Tuning a nanobody against endoribonuclease YbeY

Target, YbeY from Saganbacteria: MGMMKIFLNNKGQKNSQEEKIAGEEIKKEILKVLKTHKTEGELSITFGDGELLRKINKKYRKKNKTTDVLSFNLGDEKKIMGDIYISIPAAKKQAKEYNVSLKDELLRLAEHGTLHVLGYTHKEMGL

Starting nanobody (VHH): QVQLQESGGGLVQAGGSLRLSCAASGNIFSIIALGWYRQAPGKEREFVAAIFPLDTTKYADSVKGRFTISRDNAKNTVYLQMNSLKPEDTAVYYCASENGTYWGQGTQVTVSS

The target site combines a helical stretch (Leu52, Ile56, Lys59, Tyr60, Arg61), strand residues (including Phe72, Asn73, Met81, Asp83 and Tyr85) and loop residues such as Lys62 and Leu74. The nanobody meets it with all three CDR loops and part of its framework. Residues are numbered sequentially along each chain, not by an antibody scheme, and all mutations are in the binder.

Every structure and outcome here is computed, not measured in an assay. Each variant is built on and compared with the current lead, initially the starting nanobody.

1. Q: How does p.Phe52Leu + p.Pro53Asp compare with the current lead in affinity? A: It is predicted to match it closely. Binder Leu52 keeps phenylalanine's contact with target Phe72 but loses Leu74 and Asp83. Binder Asp53 trades proline's broad packing and backbone hydrogen bond to target Tyr85 for a salt bridge with Lys59. The pose shifts, and binder Lys58 pairs with target Asp83, so new charge pairs may offset lost packing. The lead stays.

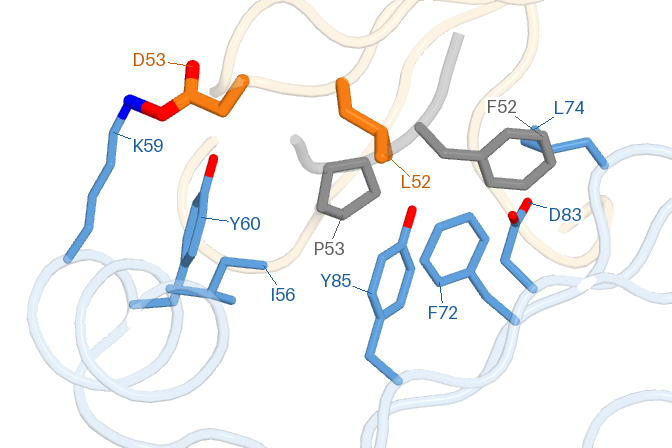
The p.Phe52Leu + p.Pro53Asp sites, with old side chains gray, new ones orange, and target residues including Lys59, Phe72 and Tyr85 blue. Dashes in these pictures mark polar contacts in a single prediction; a bond that most other predictions lack is treated as absent in the text.

2. Q: Has p.Ala33Lys improved binding over the current lead? A: No, predicted binding declines sharply. Binder Ala33 rests against target Leu74, whereas the variant cannot be placed reliably. A long, charged side chain probably fits poorly against this hydrophobic spot.

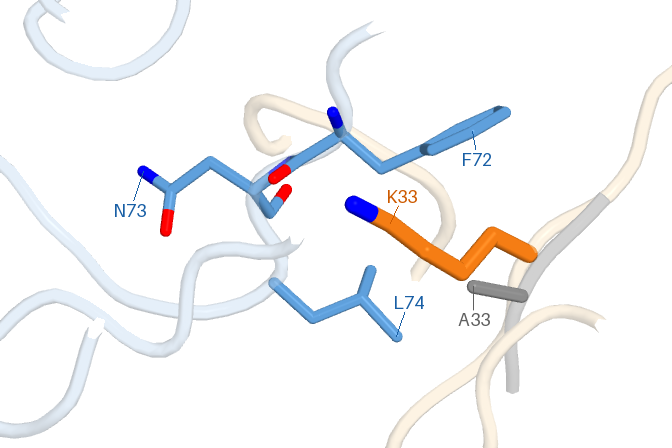
The p.Ala33Lys site beside target Phe72, Asn73 and Leu74.

3. Q: Could p.Leu34Trp + p.Phe52Tyr cost the binder some grip? A: No, the modelled grip stays about the same. Binder residue 34 only grazes target Leu74 either way, and Tyr52 preserves the ring's contacts with target Phe72, Leu74 and Asp83. A shifted pose adds packing on Phe72 but separates binder Pro53 from target Tyr85. Neither mutation is kept.

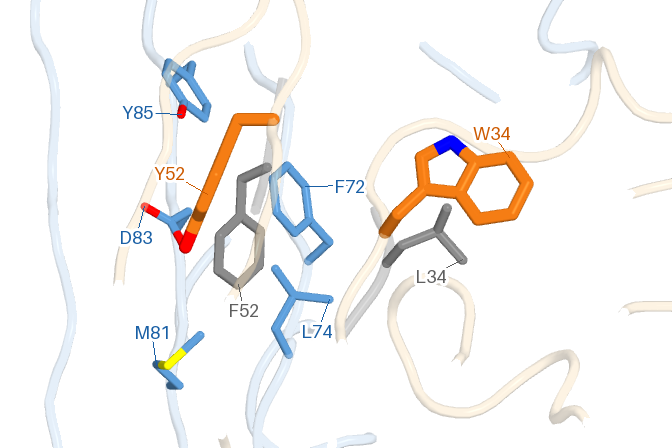
The p.Leu34Trp + p.Phe52Tyr sites with target Phe72, Leu74 and Asp83.

4. Q: Claim: p.Phe29Leu + p.Thr56Val binds better than the current lead. Agree or disagree? A: Disagree; the prediction is about equal. Binder Phe29 lies against target Arg61, which leucine hardly reaches, while Val56 meets target Asp83 as the similarly shaped threonine does. Neither the ring nor the hydroxyl seems essential here. The lead is unchanged.

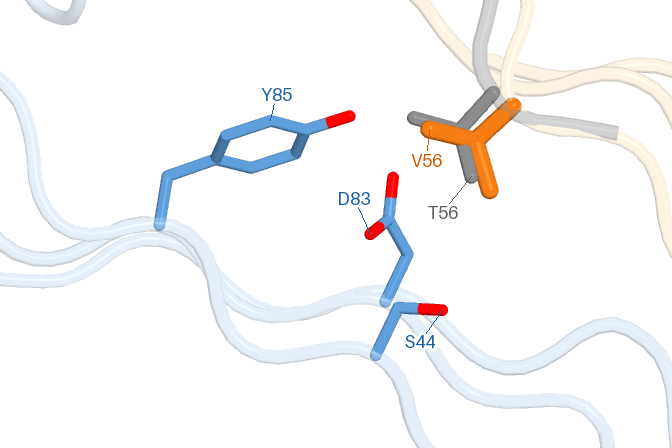
The p.Thr56Val site with target Ser44, Asp83 and Tyr85.

5. Q: Does p.Pro53Asp + p.Leu54His improve binding? A: No, predicted binding is far worse. In the lead, binder Pro53 and Leu54 together cover target Leu52, Ile56, Tyr60, Phe72 and Tyr85; the variant has no dependable pose. Asp53 is tolerated in variant 1, so histidine or the polar combination may be responsible.

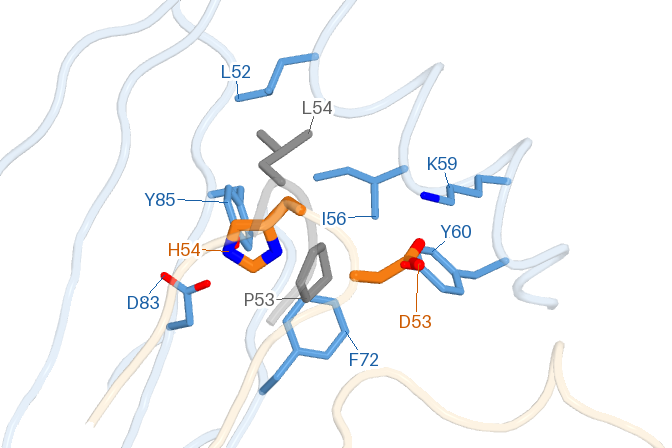
The p.Pro53Asp + p.Leu54His variant laid onto the lead's pose, near target Leu52, Ile56 and Tyr85.

6. Q: How does p.Ile32Val + p.Ala33Met measure up to the current lead? A: Its predicted affinity falls far short. Binder Ile32 touches target Tyr60, Lys62 and Phe72, and Ala33 touches Leu74, but no trustworthy complex emerges for the variant. Methionine may be too long, or valine too short; the pair cannot tell us which.

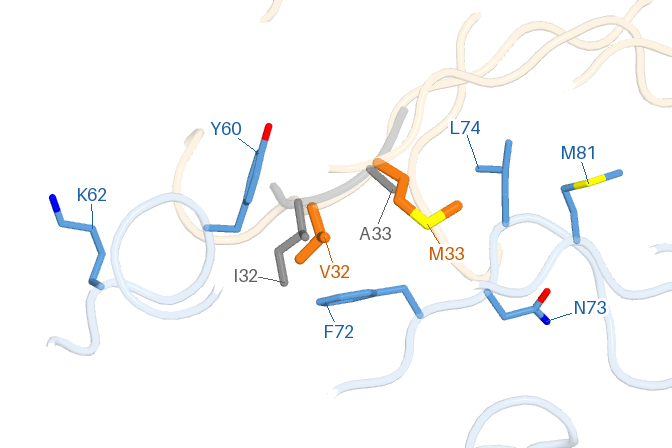
The p.Ile32Val + p.Ala33Met sites with target Tyr60, Lys62, Phe72 and Leu74.

7. Q: Compared with the current lead, is binding improved by p.Ala33Pro? A: Yes, predicted binding improves. Binder Pro33 keeps alanine's contact with target Leu74 and adds Phe72, suggesting that a compact nonpolar side chain fills this space better. Binder Ile32 releases Phe72, while Glu98 gains a salt bridge with target Arg61. This variant becomes the lead.

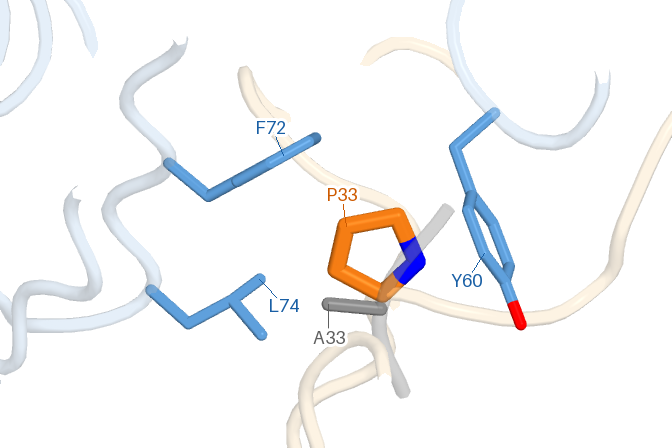
The p.Ala33Pro site with target Tyr60, Phe72 and Leu74.

8. Q: Could p.Phe52His + p.Leu54Ile loosen the binder's grip? A: Yes, the predicted grip loosens greatly. In the lead, binder Phe52 spans target Phe72 to Leu74 and Met81 to Asp83, while Leu54 meets target Leu52, Ile56 and Tyr85. The variant's placement is uncertain. Histidine's polarity or isoleucine's branching near the backbone could each disturb the fit.

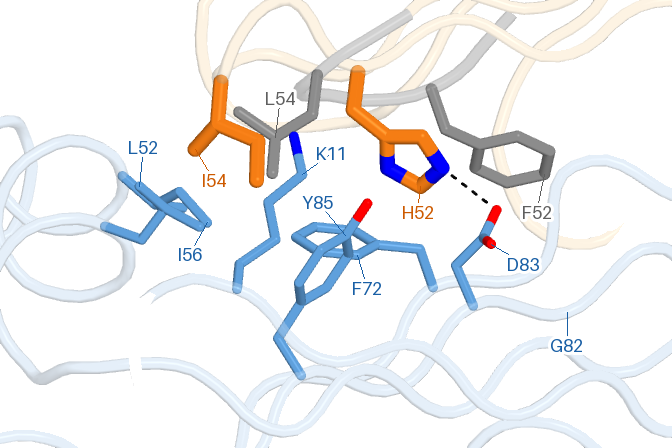
The p.Phe52His + p.Leu54Ile sites with target Leu52, Phe72, Asp83 and Tyr85.

9. Q: Claim: p.Ser30Gly + p.Pro33Ile beats the current lead. Agree or disagree? A: Agree, it is predicted to bind better. Binder Ile33 retains target Phe72 and Leu74 and also reaches Tyr60; residue 30 stays peripheral. Binder Ile32 leaves Tyr60, while Ile31 settles against target Lys59 and Tyr60, forming a backbone-to-backbone hydrogen bond with Lys59. Glycine's flexibility and isoleucine's reach may both help this rearrangement. Both mutations carry forward.

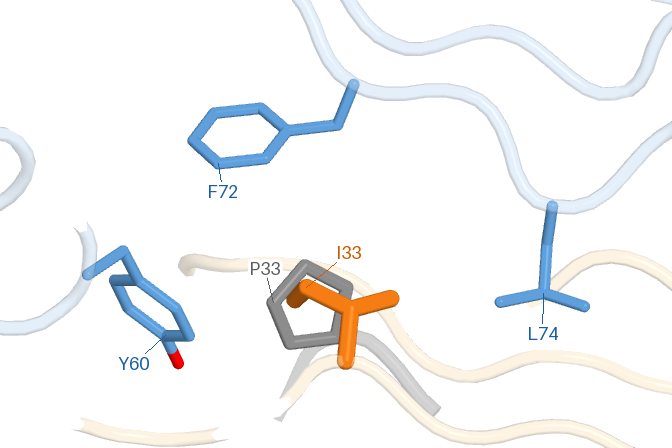
The p.Pro33Ile site with target Tyr60, Phe72 and Leu74.

10. Q: Does p.Gly30Asp + p.Leu54Trp improve binding? A: No, computed binding is much worse. Binder Asp30 loses even glycine's glancing contact. Trp54 keeps target Leu52 and Tyr85 and exchanges Lys11 for Ile56, but the pose shifts and binder Ile31 loses target Lys59 and Tyr60. Either the bulky ring or the loss of glycine could be the cause.

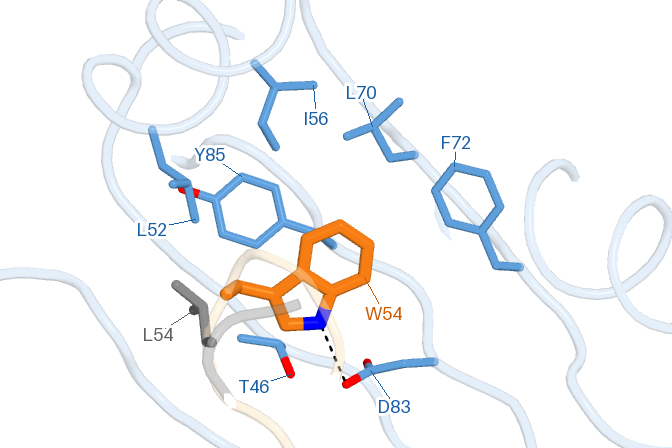
The p.Leu54Trp site with target Leu52, Ile56 and Tyr85.

11. Q: Where does p.Leu54Phe stand against the current lead? A: It falls far short in predicted affinity. Binder Leu54 touches target Lys11, Leu52 and Tyr85, whereas phenylalanine touches Leu52 and Ile56. Binder Ile31 again loses its hold. This single mutation suggests that shape matters at position 54, and hydrophobicity alone is not enough.

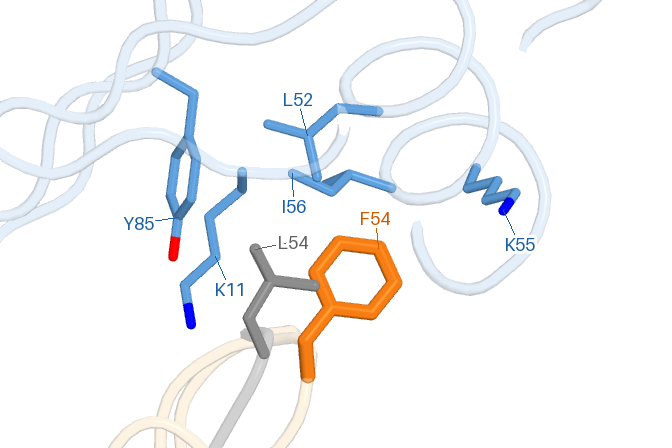
The p.Leu54Phe site with target Lys11, Leu52, Ile56 and Tyr85.

12. Q: Has p.Pro53Val + p.Asn99Arg improved on the current lead? A: No, predicted binding declines steeply. In the lead, binder Pro53 nestles among target Ile56, Tyr60, Phe72 and Tyr85, and Asn99 shares a backbone hydrogen bond with target Asn73. The variant finds no convincing pose. Losing proline's rigidity may unsettle CDR2, though arginine could also contribute.

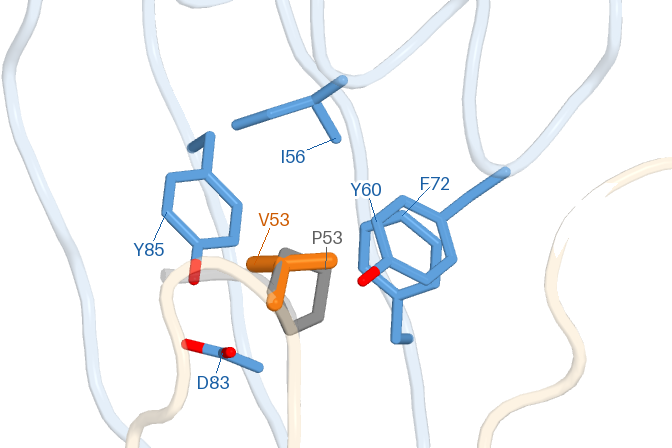
The p.Pro53Val site with target Ile56, Tyr60, Phe72 and Tyr85.

13. Q: Could p.Phe29Tyr + p.Ala96Val cost the binder some grip? A: No, the modelled grip tightens. Binder Tyr29 lies against target Lys62 as phenylalanine does, while Val96 presses on target Leu74, which alanine only brushes. The added hydrophobic contact is a plausible explanation, but neither mutation is tested alone. Both join the lead.

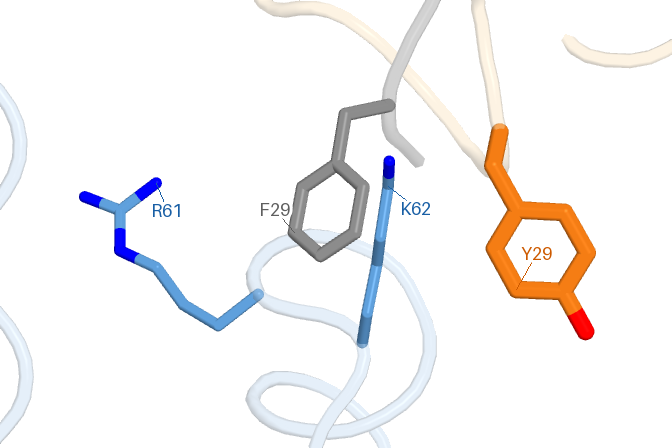
The p.Phe29Tyr site with target Arg61 and Lys62.

14. Q: Claim: p.Phe52Met + p.Pro53Glu is a better binder than the current lead. Agree or disagree? A: Disagree; it is predicted to bind far worse. Binder Met52 keeps target Asp83 but loses Phe72, Asn73 and Leu74. Glu53 keeps target Ile56 and forms a salt bridge with Lys59, but gives up Tyr60, Phe72 and Tyr85. Binder Ile31 also disengages. The charge pair apparently cannot repay so much lost packing.

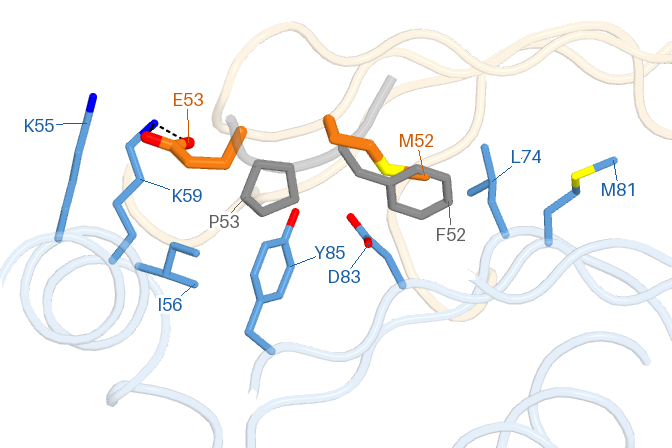
The p.Phe52Met + p.Pro53Glu sites with target Ile56, Lys59, Leu74 and Asp83.

15. Q: Does p.Glu98Gln improve binding? A: No, it makes predicted binding far worse. Binder Glu98 forms a salt bridge with target Arg61 and leans on Phe72; glutamine merely skims Asn73 and Leu74. Binder Ile31 loses its contacts too. Because the two side chains are similar in size, the negative charge probably matters.

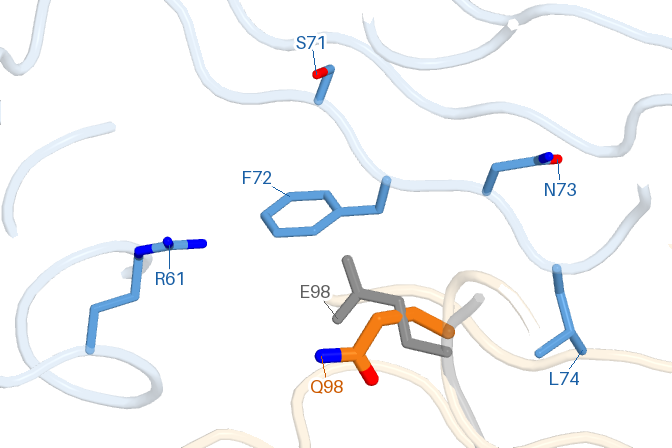
The p.Glu98Gln site with target Arg61, Phe72, Asn73 and Leu74.

16. Q: How does p.Ile33Pro compare with the current lead? A: Its predicted affinity falls short. Proline keeps target Phe72 and Leu74 and adds Asn73, but loses Tyr60. Binder Ile31 lets go of target Lys59 and Tyr60 even with Gly30 present. This reversal supports a contribution from isoleucine itself in variant 9.

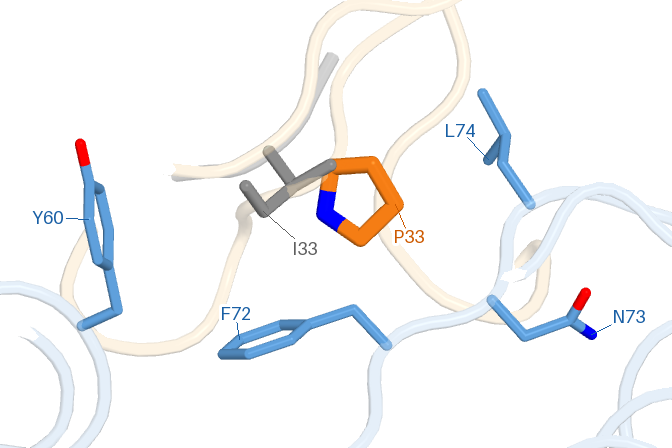
The p.Ile33Pro site with target Tyr60, Phe72, Asn73 and Leu74.

17. Q: Is binding improved over the current lead by p.Ile33Tyr + p.Leu54Tyr? A: No, predicted binding drops markedly. Binder Tyr33 keeps target Phe72 and Leu74 but misses Tyr60. Tyr54 retains target Leu52 and Tyr85, adding contact with Lys11 and a backbone hydrogen bond to Tyr85. However, binder Tyr29 and Ile31 lose target Lys62 and Lys59, respectively. Either new ring may be too bulky, and neither is kept.

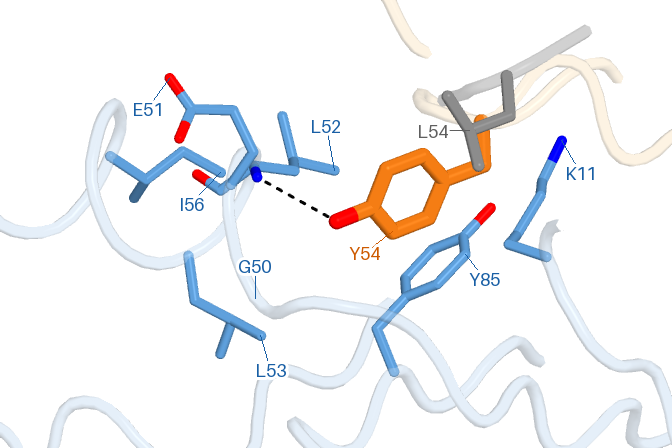
The p.Leu54Tyr site with target Lys11, Leu52, Ile56 and Tyr85.

The best design is variant 13, carrying p.Phe29Tyr + p.Ser30Gly + p.Ala33Ile + p.Ala96Val. It is predicted to bind far better than the starting nanobody, with a confidently modelled interface.

Final sequence: QVQLQESGGGLVQAGGSLRLSCAASGNIYGIIILGWYRQAPGKEREFVAAIFPLDTTKYADSVKGRFTISRDNAKNTVYLQMNSLKPEDTAVYYCVSENGTYWGQGTQVTVSS

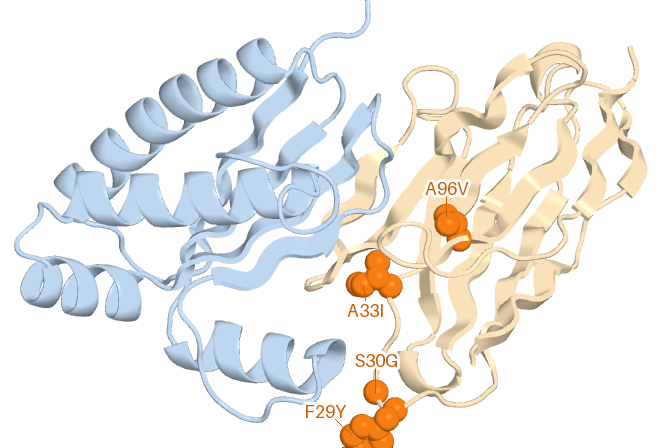
The whole final complex, with the target pale blue, the binder pale orange, and side chains that differ from the start as orange spheres.

For this target, the predictions favor closely fitted nonpolar side chains over Tyr60, Phe72 and Leu74. At binder position 33, isoleucine does better than proline, and proline better than alanine. Binder Val96 adds contact with target Leu74, though its benefit is seen only alongside Tyr29. In CDR2, the favored arrangement is an aromatic ring at 52 (phenylalanine, with tyrosine apparently tolerated), proline at 53, and leucine at 54 against target Leu52 and Tyr85.

Around this core, the predictions favor a negative charge at binder position 98, facing target Arg61, and a CDR1 shape that lets Ile31 bond with the backbone of target Lys59. Binder Tyr37 and Asn99 supply further hydrogen bonds to the target backbone at Leu74 and Asn73.

The clearest things to avoid in the binder are lysine at 33, phenylalanine at 54 and neutral glutamine at 98. Methionine or tyrosine at 33 and the other replacements tried at 54 also fare badly, but appear only in pairs. An acid at 53 can reach target Lys59, yet no variant carrying one improves predicted binding.